Target, the PTS glucose transporter subunit IIA of a Scrofimicrobium species: MSRDFILEAPVRGTVSPLAQVPDRAFADEMLGPGIALDPTDTGTVTVGAPAAGLIRTIHPHAFVLQVSPKLAALVHLGIDTYRAGADQFKMLIEPGRYVNRMEPIIEWNIDRTVESKFAPWVVVTILGFHTDEMSLTPAVEYGDRVCPGQQILQLHCDQD

Starting antibody Fv: VH: EVKLEESGGGLVQPGGSMKLSCVASGFMFDLIARNWVRQSPEKGLDWVAEISNKELNLVTHYAESVKGRFTISRDDSKNSVYLQMNNLRPEDTGIYYCTPGPNIYGYWGQGTLVTVSA VL: DVVMTQTPLSLPVSLGDQASISCRSSQSLLSKQGENMLHWFLQKPGQSPKLLIYKASNRASGVPERFSGSGSGTDFTLKISRVEAEDLGVYFCSQTLKRKFTFGGGTKLEIK

Predicted starting complex, target first:
């Protein structure tokens, strides 16, 4: 059964290719293909779920949203932010919860992250992506500004 | 910086068992699929096994030549992946590398030598 | 399984020569996104493999411009425009289109 999944921007920002993220693991697609957002907001923002799904894992700086048995979206807030103080983030959802699109997942004080010398790139990648059976199509152009809830990625799967 | 270090190799008799380990650092590897690849002079580079992350239910895949004999596992609390090798054969001799990711791109450890010889 | 065939097995060169290495797959490596899932590695003596070219034609970070990859579908080529001493070693192609990842047999680049 072919299926389409729409992913929406979890934050306000400027669209960039994943290859330009200043972390080789993300840029080299070790966590799958995806897109990056350079946040344009300041202060504390609410990070929304990019799709409906099951929250499998949540950390202060990242979460994994399972959208099907074989596919999950990773949303990662900033670069190397696993080293950042937890006071920059507030997790709003416990793992195991099913969430709707744009449901608040994490409150993020972006200014504290930048002040601590971390790059604030938001990375959205697809875990479980299989190049022979699936395609990922950007719904936006690089350099575009997007608002929370705006479509950014379409994933097409030939079968589950 | 991403670093991968394999260990646990050595000399073992045919029919024996051995467990390899690979510890990773420099990134959050919990979400990354992990692989074992081996290299021998006779057969070159040969993919062995893969394990996915826990969020995708730790699905494993094996090369046909090792199915039923080798078991890949991971312990994310130690940032490690393992290869349990049973009923070893001389053709299993080689240098074993761990490599991350769903695609085998640019990160390889230094390898650990496994020699299966009487 | 996808069989990967490299030619030549050994490529003797003089420093400064152009070198060309071929990799052929038993089936197309073109993904549904139109990307060729073919990669090139260099293994220098005593070292592990290191990525040179990914998805047929993209140079990995830090790889000199003298390395280039081309080809599509089943036939791929790695070229070195001016061989330097640090380029000596064994070159491998690999495919990641199918989960059972497979590798070419290698091409040893060595001094005449």

The site combines nonpolar side chains (Met30, Leu31, Val64, Leu71, Leu74, Leu127), a strand bearing Arg56 and Thr57, and a largely polar loop from Phe129 to Glu133. VH covers the nonpolar surface and the strand, while VL meets the loop. Binder residues are labelled VH or VL and numbered sequentially along each chain; unlabelled residues are the target's. All structures and binding outcomes here are computed predictions, not measurements.

The first variant is VH I32L + VL Q33E + VL S61E. VH Ile32 rests on Met30 and Leu31, VL Gln33 lies against Phe129 and Ser135, and VL Ser61 grazes Arg24. This binder is predicted to perform like the starting design, which remains the current lead. The leucine keeps the same partners, VL Glu33 trades Phe129 for a hydrogen bond to the Leu136 backbone, and VL Glu61 pairs with Arg24. Nonpolar contacts lost elsewhere may offset these polar gains.

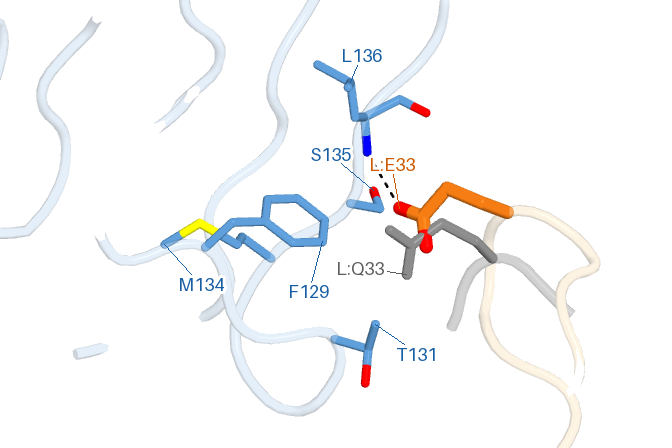
VL Q33E is shown near Phe129, Ser135 and Leu136, with the old side chain gray, the new one orange and target residues blue. Dashes in these pictures mark polar contacts in a single prediction; the description keeps to bonds found in a majority of the models.

In VH Y105F + VL S31K + VL R99K, the original residues touch Asp28, Thr131 and, lightly, His130, respectively. Per the model, the set probably lowers affinity. Both lysines form hydrogen bonds, VL Lys31 to the backbone of Thr131 and Met134 and VL Lys99 to His130. However, VH Phe105 leaves the target and VH Glu55 loses its packing on Thr57, so the new bonds may not repay the disturbance.

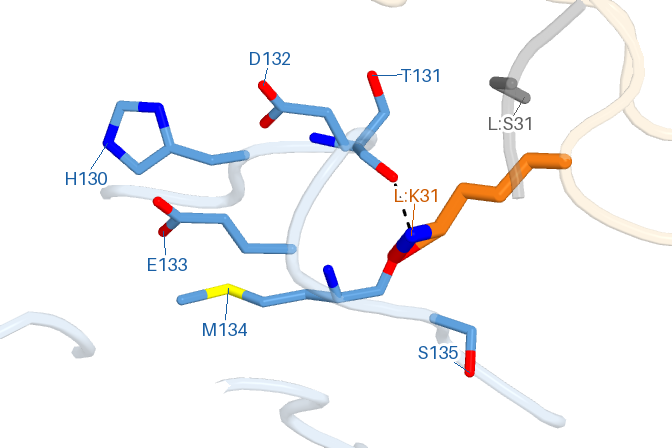
VL S31K is shown beside Thr131, Met134 and Ser135.

VH M28K + VH P102R + VL A60H replaces a methionine that brushes His59 and His61, a proline lying on Met30, and an alanine with no lasting contact. All told, the variant is predicted to bind more strongly, and it becomes the current lead. VH Arg102 reaches His130, VL His60 skims Arg24, and VH Lys28 makes no stable contact. Meanwhile VH Leu31 gains Leu127 and VH Asn57 hydrogen-bonds to Arg56. The benefit may come from the arginine's reach or from this wider resettling.

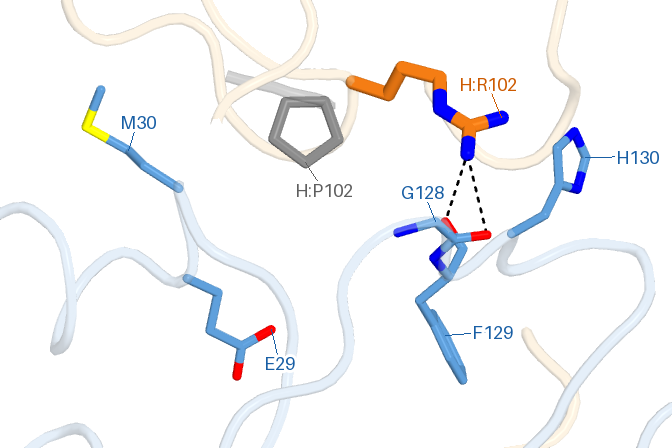
VH P102R is shown with Met30, Gly128 and His130.

Next comes VH L31V + VH L56D + VH N57Q. VH Leu31 sits among Leu31, Val64, Leu74 and Leu127; VH Leu56 lies on Lys70, Leu71 and Leu127; and VH Asn57 bonds to Arg56. The binder bearing these replacements is predicted to fall far below the current lead. No reliable pose emerges, so its contacts are unknown. Shortening one leucine and putting a charge in place of the other plausibly undermines the hydrophobic center of the interface.

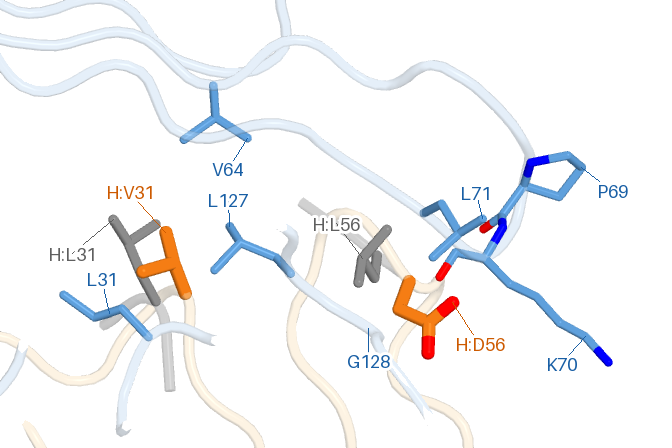
VH L56D + VH L31V, laid onto the earlier design's pose, is shown near Leu31, Val64, Leu71 and Leu127.

VH R102K + VL K32R + VL Q33K alters the residues facing the loop. VH Arg102 touches His130, and VL Lys32 runs along Asp132 to Ser135 and pairs with Asp158. VL Gln33 meets Phe129 and Ser135 and now bonds to the Leu136 backbone. The model suggests that the combination reduces affinity. VH Lys102 retains His130 and VL Arg32 retains the salt bridge, but most of the VL packing disappears, along with the Leu136 bond. Conserving charge apparently does not conserve fit.

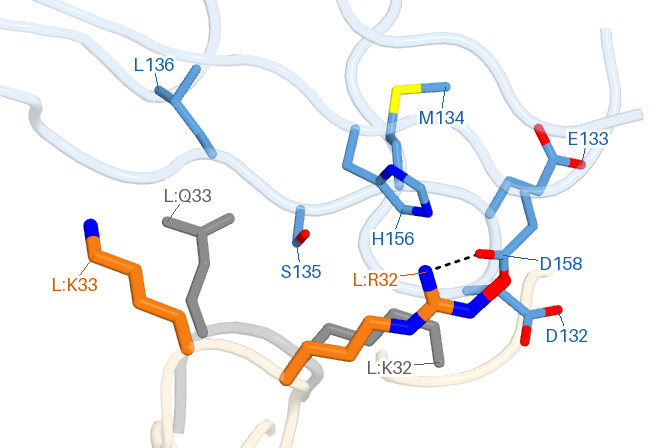
VL K32R + VL Q33K is shown with Ser135, Leu136 and Asp158.

In VH F27L + VH L31R + VL K32S + VL L97I, VH Phe27 starts on Ala25, VH Leu31 in its nonpolar cluster, VL Lys32 paired with Asp158, and VL Leu97 against Thr131, with a backbone hydrogen bond. Overall, the variant is expected to bind more weakly. VH Leu27 and VL Ile97 preserve the old contacts. VH Arg31 keeps only Leu74, while VL Ser32 gives up the salt bridge and bonds to the Leu136 backbone. Charge placed on a greasy surface and removed from an acidic one is the likely cost.

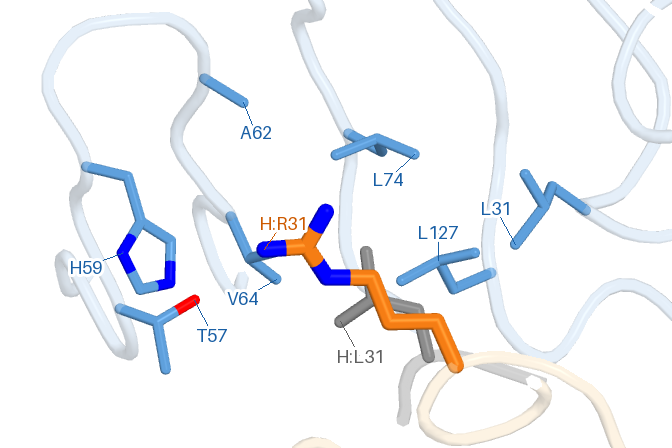
VH L31R is shown among Leu31, Val64, Leu74 and Leu127.

VL K55R + VL T96Y + VL L97Y changes a lysine paired with Glu29, a threonine grazing Thr131, and the leucine packed against Thr131. This binder is predicted to underperform the current lead. VL Tyr96 still makes little contact, and VL Tyr97 adds packing and a backbone bond at Asp132. The salt bridges to Glu29 and from VL Lys98 to Asp132 both vanish, which probably outweighs that addition.

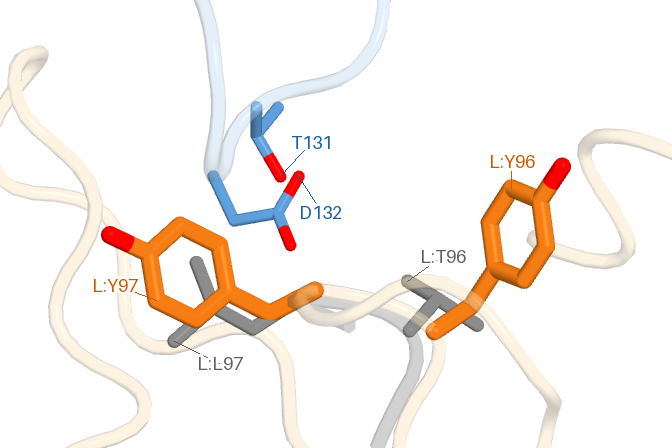
VL L97Y + VL T96Y is shown beside Thr131 and Asp132.

VH L31S + VH L56A + VL S31T + VL L97N involves both VH leucines on the nonpolar surface and two VL residues resting on Thr131. Per the model, affinity probably drops sharply. The complex cannot be placed with confidence. Serine and alanine would cover far less hydrophobic surface than leucine, although the VL replacements may contribute too.

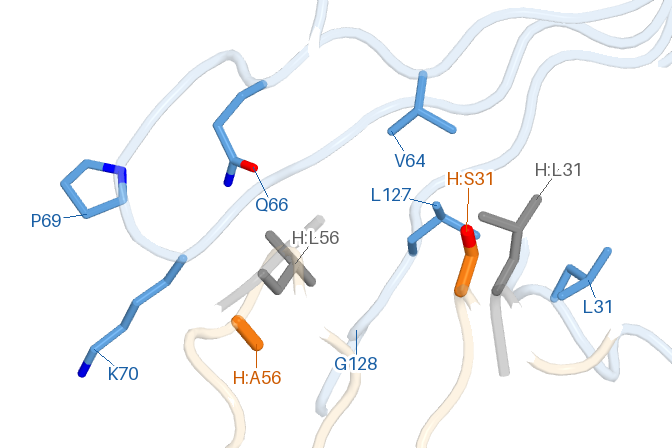
VH L56A + VH L31S, laid onto the earlier design's pose, is shown near Leu31, Val64, Lys70 and Leu127.

In VH A33P + VH N53I + VL Q33N, VH Ala33 has no regular partner, VH Asn53 only brushes Leu127, and VL Gln33 spans Phe129, Ser135 and Leu136. Taken together, the replacements give stronger predicted binding, and this variant becomes the current lead. VH Ile53 packs against Leu127, while the shorter VL Asn33 keeps Ser135 and the Leu136 backbone bond. VH Pro33 stays off the target, and VH Leu31 loses Val64 and Leu127. Matching isoleucine to an exposed leucine is a plausible source of the gain, though it is not tested alone.

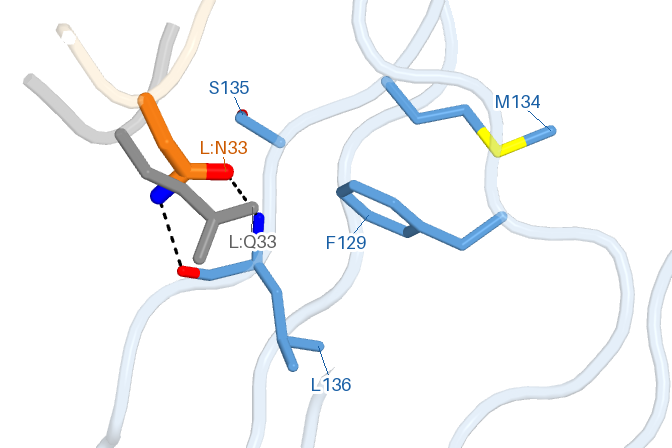
VL Q33N is shown with Phe129, Ser135 and Leu136.

VH S52D + VH N57D + VH I104N + VL R99T follows. VH Ser52 and VH Ile104 lack steady contacts, VH Asn57 bonds to Arg56, and VL Arg99 leans on His130. The resulting binder is predicted to outperform the current lead and takes its place. VH Asp57 forms a salt bridge with Arg56, and VH Asn104 packs on Met30 and bonds to its backbone. VH Asp52 remains clear of the target, and VL Thr99 hardly reaches His130. VH Arg102 also gains a bond to the Gly128 backbone, and VH Leu31 recovers Leu127. Better polar pairing around the nonpolar center probably helps.

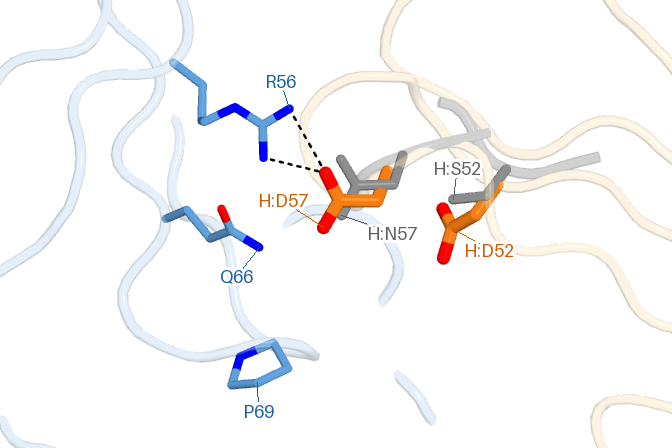
VH N57D + VH S52D is shown near Arg56, Gln66 and Pro69.

VH D30S + VH Y105F + VL F101Y replaces residues that have no persistent target contact in the current lead. The model indicates that affinity is probably unaltered, and the lead is retained. The new side chains also stay clear, which may explain the tolerance. VH Arg102 and VH Asn104 lose their bonds to the target backbone, suggesting that neither bond is indispensable.

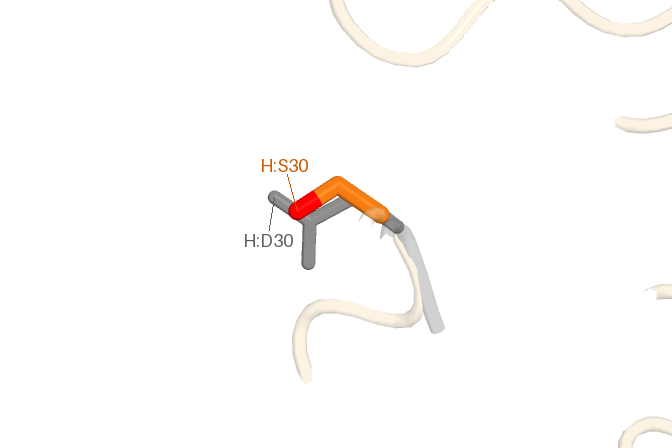
VH D30S is shown, with no target residue close enough to be drawn.

In VH L31V + VH I53F + VL S31N + VL L97R, VH Leu31 begins on Leu74 and Leu127, VH Ile53 on Leu127, VL Ser31 on Thr131, and VL Leu97 on Thr131 and Asp132. All told, the variant is predicted to bind far more weakly. VH Phe53 touches Leu127 and Gly128, VL Asn31 keeps Thr131, and VL Arg97 gains a salt bridge with Asp132. Yet VH Val31 falls short of Leu74, and VH Asn104 leaves Met30. An extra ion pair seems unable to compensate for a poorer nonpolar fit.

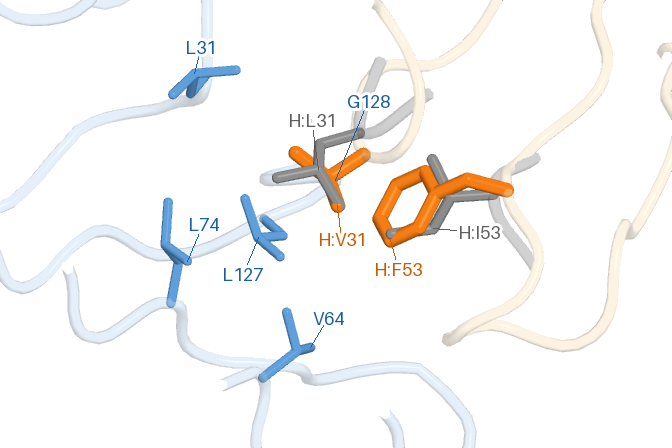
VH L31V + VH I53F is shown with Leu74, Leu127 and Gly128.

VH I53V + VH D57L + VL L97F changes the isoleucine on Leu127, the aspartate paired with Arg56, and the leucine on Thr131 and Asp132. This binder is expected to underperform the current lead. VL Phe97 stays on the loop, but VH Val53 no longer holds Leu127 and VH Leu57 cannot form the salt bridge. The backbone bonds from VH Lys54 and VH Glu55 to Arg56 also disappear, so a loosened CDR-H2 is the likely cause.

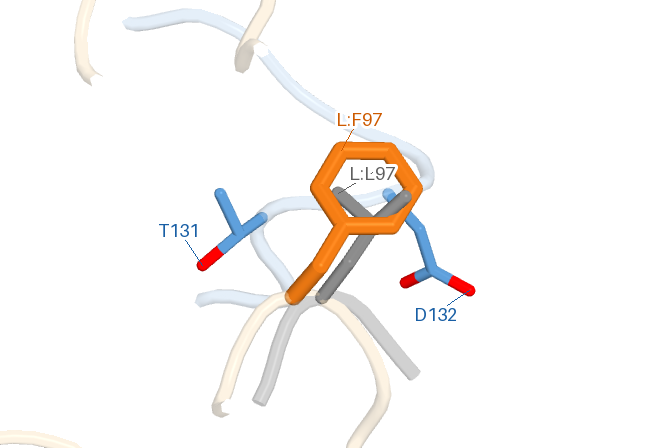
VL L97F is shown beside Thr131 and Asp132.

In VH I53Q + VH L56P + VL L97G, the outgoing residues cover, respectively, Leu127, the stretch from Lys70 to Ala72, and Thr131 with Asp132. Per the model, the set probably lowers affinity greatly. VH Gln53 and VL Gly97 retain only glancing contacts, VH Pro56 has no steady partner, and VH Lys54 loses its bond to Arg56. Removing nonpolar packing from both chains is the probable reason, and proline may also distort CDR-H2.

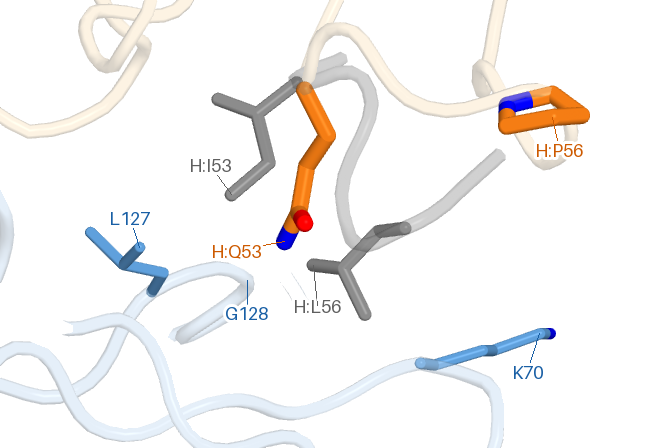
VH L56P + VH I53Q is shown near Lys70, Leu127 and Gly128, with the old binder laid onto the new pose.

The best design carries M28K + A33P + S52D + N53I + N57D + P102R + I104N in VH and Q33N + A60H + R99T in VL. It has a confidently modelled interface and is predicted to bind far better than the starting Fv.

Final sequence: VH: EVKLEESGGGLVQPGGSMKLSCVASGFKFDLIPRNWVRQSPEKGLDWVAEIDIKELDLVTHYAESVKGRFTISRDDSKNSVYLQMNNLRPEDTGIYYCTPGRNNYGYWGQGTLVTVSA VL: DVVMTQTPLSLPVSLGDQASISCRSSQSLLSKNGENMLHWFLQKPGQSPKLLIYKASNRHSGVPERFSGSGSGTDFTLKISRVEAEDLGVYFCSQTLKTKFTFGGGTKLEIK

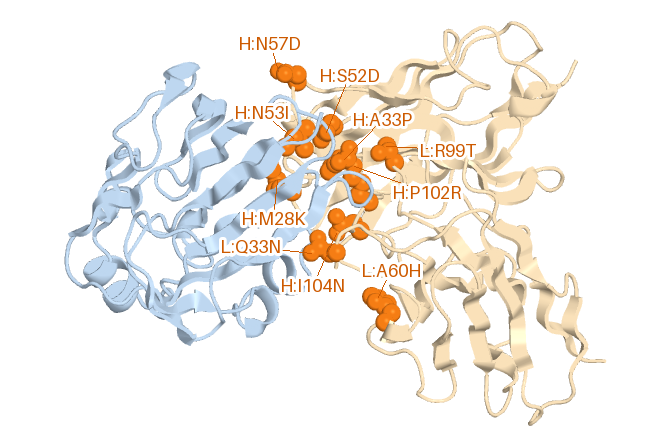
The final complex is shown with the target pale blue, the binder pale orange and the side chains that differ from the start as orange spheres.

Because every variant combines replacements, the preferences at single positions are inferences. The predictions favor an aliphatic center, with VH Leu31 on Leu74 and Leu127, VH Ile53 on Leu127, VH Leu56 on Lys70 to Ala72, and VH Ile32 on Met30 and Leu31. Around it they favor matched polar groups: VH Asp57 against Arg56, VH Glu55 on Thr57, VH Arg102 at Gly128 and His130, and VH Asn104 at Met30. Along the Thr131 loop and beyond, they favor a small VL Ser31, nonpolar VL Leu97, an amide at VL position 33 for the Leu136 backbone, and lysines at VL positions 32 and 98 for Asp158 and Asp132. They disfavor shortening or adding polarity to the central VH side chains, breaking the Arg56 or Asp158 pairing, and gaining a peripheral hydrogen bond or salt bridge at the expense of close packing.